The target is a DUF2536 family protein.

Target sequence: MAFELDRIEDKIEFFEADRLETLEKKINDQIEANKTLLLRVASVSHQTQFAADGRPHYSAVVHFTAQK

Starting minibinder sequence: SEEEEKKKLRKQIIETGKDIGQKLEKFLKTEVTLEVKYDDKGWFYISITVLGSNGELVEVVGYEKDNITVEDFKQLLKELKKYKKDLEEVIKNN

Structure prediction before any mutation:
Amino acid sequence: MAFELDRIEDKIEFFEADRLETLEKKINDQIEANKTLLLRVASVSHQTQFAADGRPHYSAVVHFTAQK
Amino acid sequence: SEEEEKKKLRKQIIETGKDIGQKLEKFLKTEVTLEVKYDDKGWFYISITVLGSNGELVEVVGYEKDNITVEDFKQLLKELKKYKKDLEEVIKNN
């Protein structure tokens, strides 16, 4: 008899920051935290938006997968 | 290792793309978006898009590759640096 109570599923996580260094740290910290849940990075989508006033904004969407 | 070298090259590509995007924004005085995407299967994507005066997006840099290799990354980085240098010459002469 097999019973499955908890299944770790894929996660999509959103990150943003005003500095690239800060964005990288947020993502890397989450990568480390998610290793304990057996989640690994499947894909990264990163965007830098330069507004007309020249101020950059950094964002990313990271797909964490439970699949090997 | 190969994966460490890919990470290093990806970072340099992103930094070069950021430099290009910043210069384009300053020169054209419009919104510019740098977009980079990649996955765990060797797919890589980069684009730089500028907002035209008519409200349409114009892709000035675009690259996509499946199963990207270290040599592919090295060639891409070389081409982006050439684009950046050419852009700097256009800006200097205007």

All structures, and every gain, loss or neutral effect described here, were computed rather than measured.

## Variant 1: Val36Gln

The binder substitution Val36Gln was predicted to destabilize the complex. Val36, in the binder's first strand, made a backbone hydrogen bond with target His46 and rested against that residue. With glutamine, the binder could not be placed reliably, so its new contacts were unknown. Valine's branched, nonpolar side chain favors strands, and losing it may have unsettled the pairing between binder and target strands.

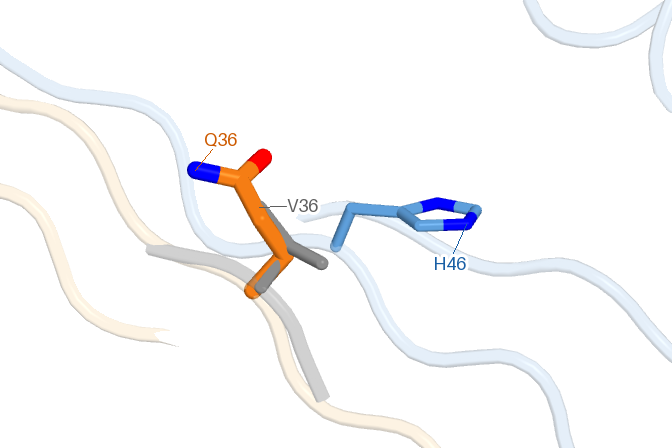
Val36Gln overlaid on the earlier design's pose near target His46, with the old side chain in gray, the new one in orange and the target residue in blue. Throughout, dashed lines are the polar contacts of just the one model drawn; some don't hold up in repeat predictions, and the text doesn't count them.

## Variant 2: Tyr38Asn

Tyr38Asn, also made in the starting design, was expected to reduce affinity. Farther along the same strand, Tyr38 lay against target Val44, and their backbones were hydrogen bonded. The variant gave no trustworthy binding geometry. One inference is that small, polar asparagine covered the nonpolar valine less well than an aromatic ring did.

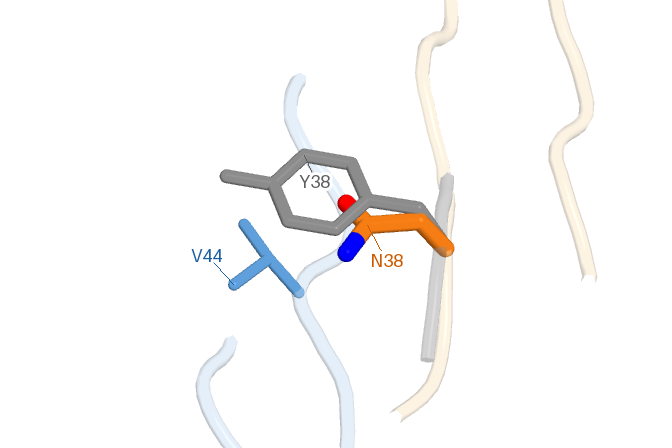
Tyr38Asn superimposed on the earlier design's pose, beside target Val44.

## Variant 3: Tyr38Glu

The predicted effect of Tyr38Glu was negative too. The binder's placement was again uncertain, as was the fate of its contacts with target Val44. Both a neutral amide and a charged side chain had fallen short here, suggesting a need for tyrosine's broad surface or its preference for strands. The starting design remained the best so far.

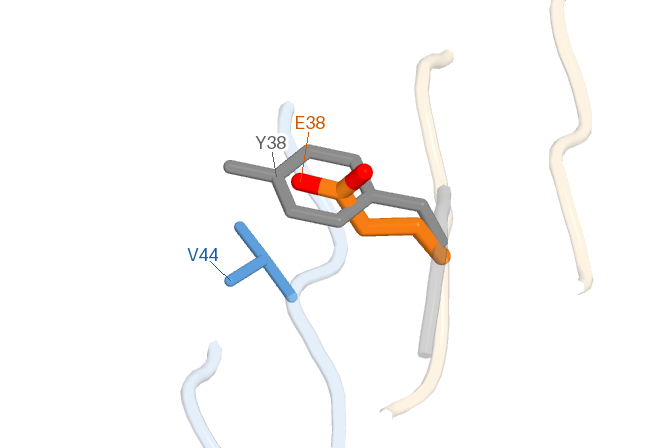
Tyr38Glu laid over the earlier design's pose, with target Val44 drawn.

## Variant 4: Lys18Ile

Lys18Ile was predicted to stabilize the complex greatly. From the binder's first helix, Lys18 had contacted target Phe50 and Tyr58. Isoleucine kept both aromatic partners and also reached target Leu20. These residues form a largely hydrophobic patch, which probably suited a nonpolar side chain better than one whose charged tip needs water. The variant became the best design so far.

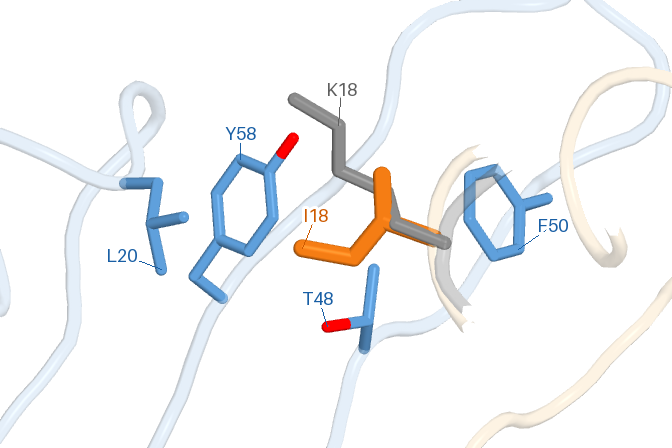
Lys18Ile among target Leu20, Thr48, Phe50 and Tyr58.

## Variant 5: Glu35Asn

Glu35Asn left the expected affinity essentially unchanged and was not kept. Glu35, in the binder's first strand, only grazed target His46 and Gln47, whereas asparagine formed a hydrogen bond to Gln47. Such a bond replaces bonds to water, which may explain why it brought no net benefit.

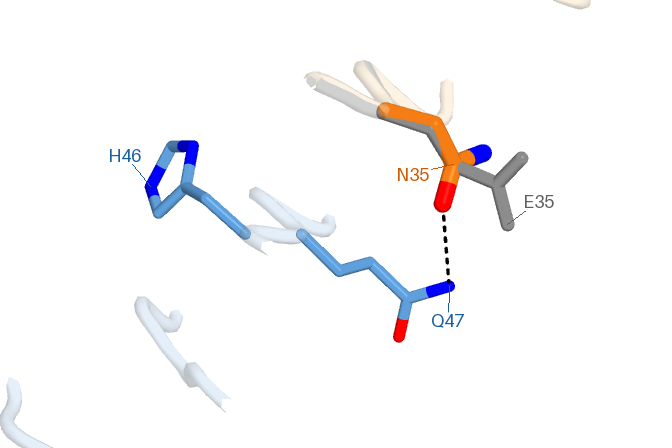
Glu35Asn next to target His46 and Gln47.

## Variant 6: Asp39Asn

For Asp39Asn, the predicted effect was neutral, and aspartate stayed. Both side chains sat against target Ser43 from the binder's first strand. Because the substitution removes a charge while nearly preserving shape, that charge appeared to matter little.

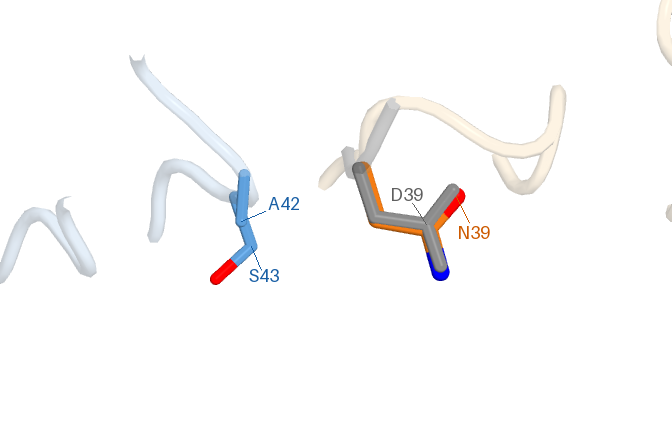
Asp39Asn alongside target Ala42 and Ser43.

## Variant 7: Ile14Leu

Ile14Leu was expected to enhance affinity. Ile14, in the binder's first helix, had made only glancing contact with target His46, while leucine settled against it. The two side chains are equal in size, but leucine branches farther from the backbone and favors helices, so shape or helix preference probably made the difference. Leu14 joined Ile18 in the best design so far.

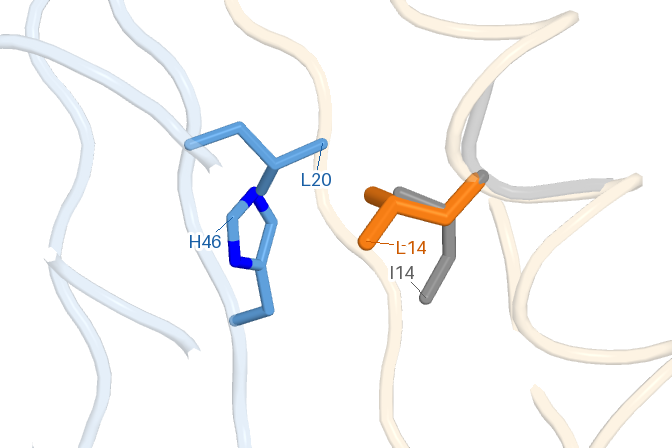
Ile14Leu with target Leu20 and His46.

## Variant 8: Gln22Ile

Gln22Ile was predicted neither to stabilize nor to destabilize the complex. At this position in the binder's first helix, glutamine already leaned on target Phe50, and isoleucine did the same without gaining a partner. Extra hydrophobicity near that ring was apparently not enough in itself, and Gln22 was retained.

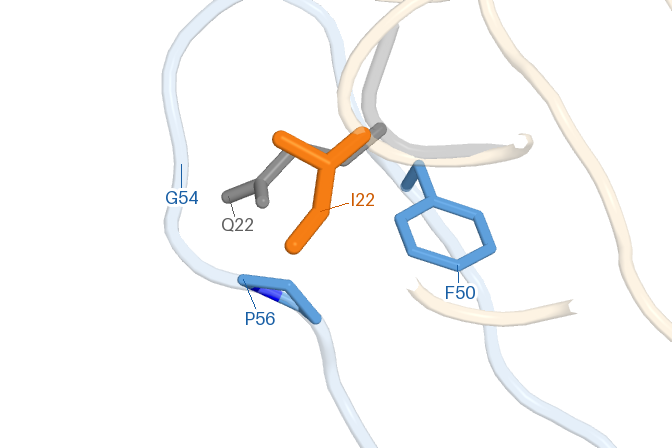
Gln22Ile near target Phe50, Gly54 and Pro56.

## Variant 9: Gly21Trp

Gly21Trp had a negative predicted effect and was set aside. Gly21, in the binder's first helix, scarcely reached target Phe50, whereas tryptophan contacted target Thr48, Gln49, Phe50 and Pro56. However, binder Ile18 and Val32 both lost their packing against Phe50, and Val32 also lost its backbone hydrogen bond to it. The bulky ring seems to have displaced interactions worth more than those it added.

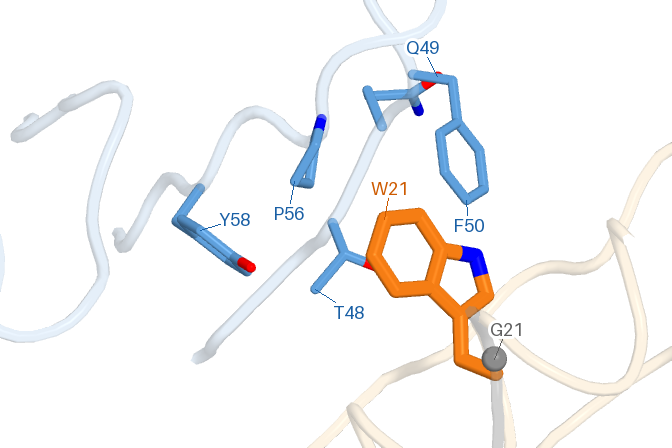
Gly21Trp amid target Thr48, Gln49, Phe50, Pro56 and Tyr58.

## Variant 10: Lys37Asn

No appreciable change in affinity was expected from Lys37Asn, so lysine remained. Lys37, in the binder's first strand, touched target Ser45. Asparagine preserved that contact and added a hydrogen bond to the serine. As at binder position 35, an extra polar bond along the strand seemed to count for little.

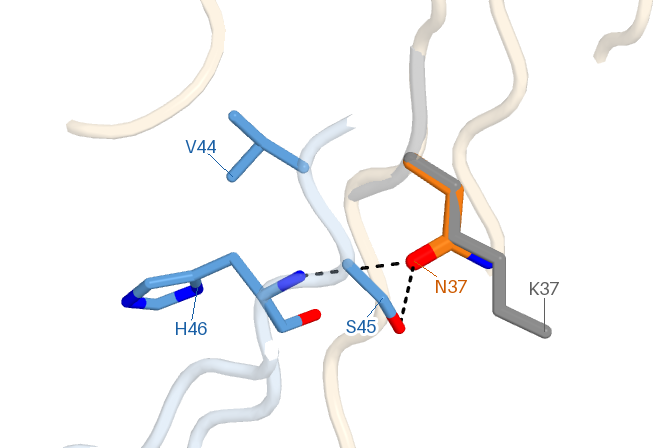
Lys37Asn beside target Val44, Ser45 and His46.

## Variant 11: Asp40Leu

Asp40Leu was predicted to destabilize the complex. In the loop after the binder's first strand, Asp40 formed a salt bridge with target Arg40, as well as packing and a backbone hydrogen bond with target Ala42. Leucine maintained the interactions with Ala42 but could not pair with the arginine. The missing salt bridge was the likeliest cause, and aspartate was kept.

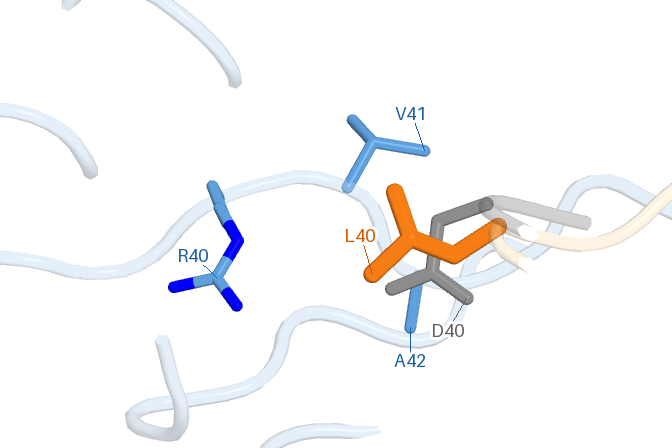
Binder Asp40Leu with target Arg40, Val41 and Ala42.

## Variant 12: Thr33Ser

The predicted effect of Thr33Ser was negligible, and it was not adopted. Thr33, in the binder's first strand, rested on target Gln47 and hydrogen bonded to target Gln49. Serine, which has the hydroxyl but lacks the methyl group, kept only the hydrogen bond. The contact with Gln47 therefore looked dispensable.

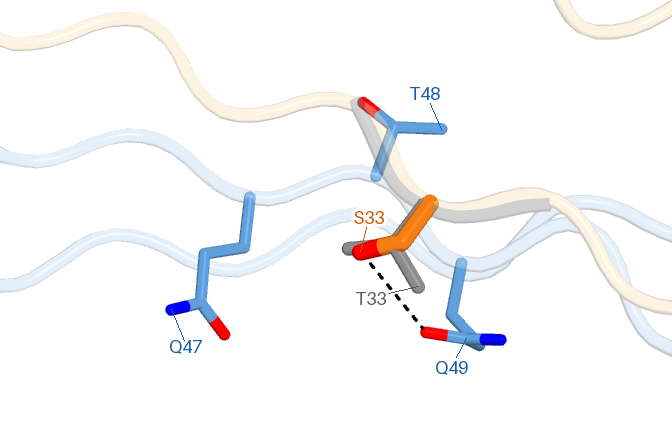
Thr33Ser near target Gln47, Thr48 and Gln49.

## Variant 13: Leu34Thr

With Leu34Thr, the complex was predicted to be about as stable as before. Threonine preserved this strand position's backbone hydrogen bond with target Thr48 but lost leucine's packing there. Elsewhere, binder Ile18 reached Thr48, binder Glu31 met target Ala51, and binder Glu15 approached the like-charged target Glu24. These gains and penalties may have offset one another. Leu34 stayed.

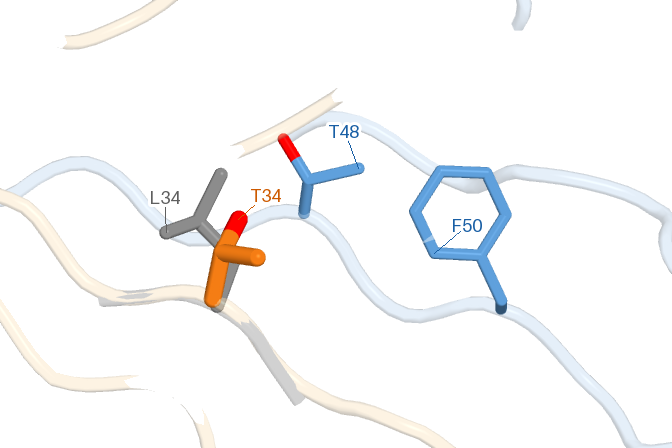
Leu34Thr with target Thr48 and Phe50.

## Variant 14: Glu25Ser

Glu25Ser was expected to enhance affinity substantially. In the best design so far, Glu25 of the binder's first helix had lain against target Phe50 and Ala51. Serine instead hydrogen bonded to the backbone of Ala51. Binder Gln22 and Lys26 also came into contact with target Gly54, and Gln22 hydrogen bonded to its backbone. A smaller, uncharged side chain plausibly let the helix sit closer to this turn in the target. Ser25 was carried forward with Leu14 and Ile18.

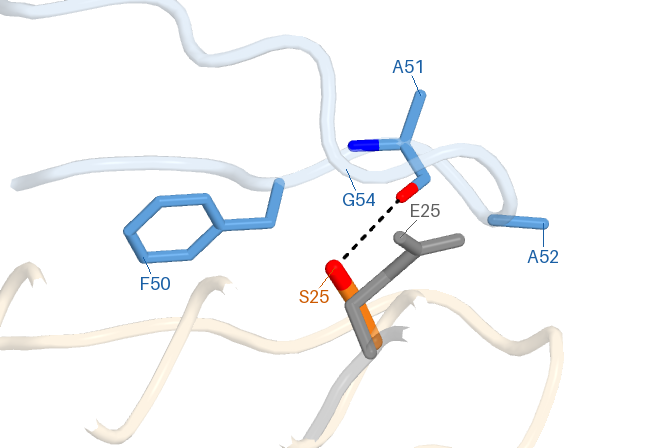
Glu25Ser beside target Phe50, Ala51, Ala52 and Gly54.

## Variant 15: Thr30Ile

Thr30Ile had a neutral predicted effect and was left out. From a binder loop, either side chain merely brushed target Phe50, Ala51 and Ala52. Binder Ser25 lost its hydrogen bond to Ala51 without evident cost, suggesting that this bond alone did not explain the benefit of Glu25Ser.

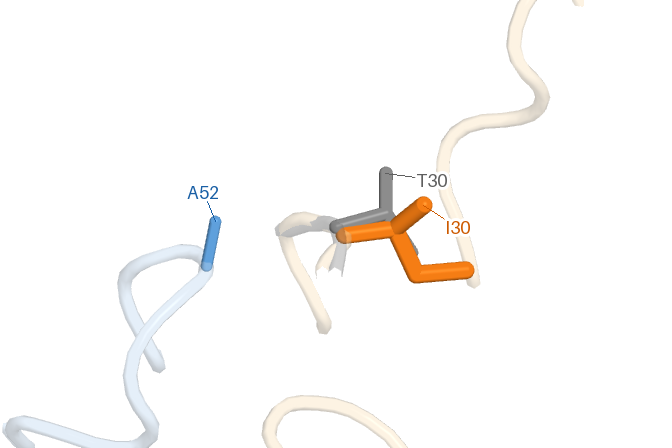
Thr30Ile close to target Ala52.

## Variant 16: Gly21Trp with Ser25

Gly21Trp, now made in the design carrying Ser25, was predicted to destabilize the complex severely. Where glycine had hardly met target Phe50, tryptophan again contacted target Thr48, Gln49, Phe50 and Pro56, this time hydrogen bonding to Thr48. Binder Lys11 also gained packing with target Glu24, as did binder Ser25 with Phe50.

In exchange, binder Ile18 and Gln22 lost contact with Phe50, and Gln22 lost its hydrogen bond to target Gly54. Tryptophan had separated Ile18 from Phe50 in both backgrounds, consistent with too little room for its ring. Gly21 was retained.

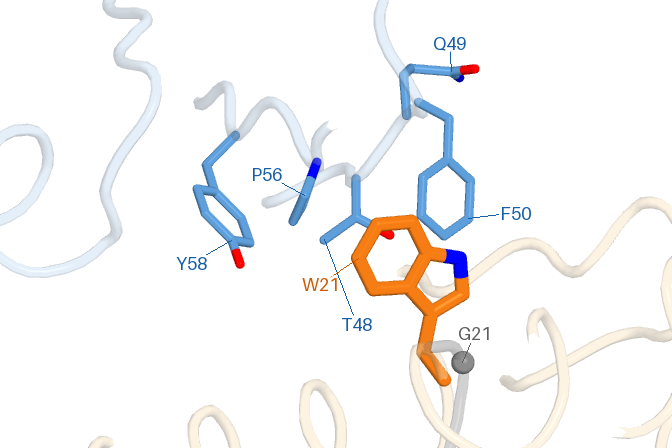
Gly21Trp with target Thr48, Gln49, Phe50, Pro56 and Tyr58 around it.

## Variant 17: Thr33His

Expected affinity was much the same after Thr33His, which was not carried forward. Histidine still touched target Gln49 but gave up threonine's hydrogen bond to it and the contact with target Gln47. Together with Thr33Ser, this suggested that neither interaction was essential.

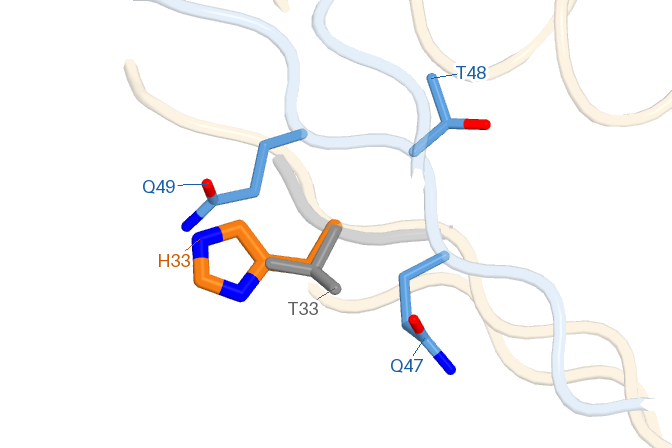
Thr33His alongside target Gln47, Thr48 and Gln49.

## Variant 18: Leu34Ala

Leu34Ala made no clear difference to predicted stability, and leucine was kept. Like threonine, alanine held the backbone hydrogen bond with target Thr48 while losing the packing, and binder Ile18 again reached Thr48, perhaps compensating. Binder Glu15 neared target Glu24, binder Ser25 traded its bond to target Ala51 for contact with target Phe50, and binder Thr33 let go of target Gln49. The contacts did not fully explain why these shifts balanced.

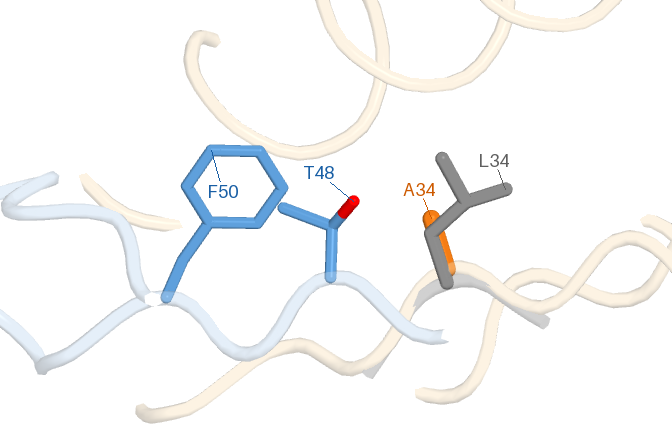
Leu34Ala next to target Thr48 and Phe50.

## What the predictions favor

The best design overall combined Ile14Leu, Lys18Ile and Glu25Ser. Its interface was modelled with confidence, and its complex was predicted to be far more stable than that of the starting design.

Final sequence: SEEEEKKKLRKQILETGIDIGQKLSKFLKTEVTLEVKYDDKGWFYISITVLGSNGELVEVVGYEKDNITVEDFKQLLKELKKYKKDLEEVIKNN

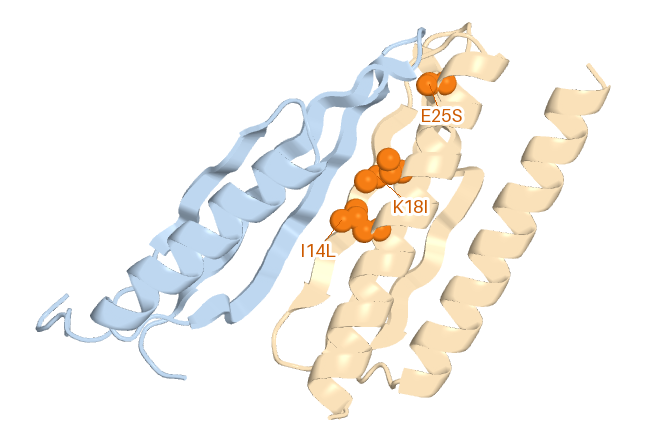
The whole final complex, with the target in pale blue, the binder in pale orange and the side chains changed by Ile14Leu, Lys18Ile and Glu25Ser as orange spheres.

The predictions favored a binder that pairs a strand with the target's strand, using backbone hydrogen bonds from binder Val32, Leu34, Val36, Tyr38 and the adjoining Asp40 to target Phe50, Thr48, His46, Val44 and Ala42, respectively. The preferred side chains were valine at 36, aromatic tyrosine at 38 and an acid at 40 facing target Arg40. Binder positions 30, 33, 34, 35, 37 and 39 tolerated the substitutions tried, without benefit.

The predicted gains all came from the binder's first helix: leucine at 14 against target His46, hydrophobic isoleucine at 18 against target Leu20, Phe50 and Tyr58, and small, polar serine at 25 beside target Ala51. The predictions argued against polar replacements at binder positions 36 and 38, loss of the salt bridge at 40, and a bulky ring in place of Gly21, where new contacts came at the expense of existing ones with target Phe50.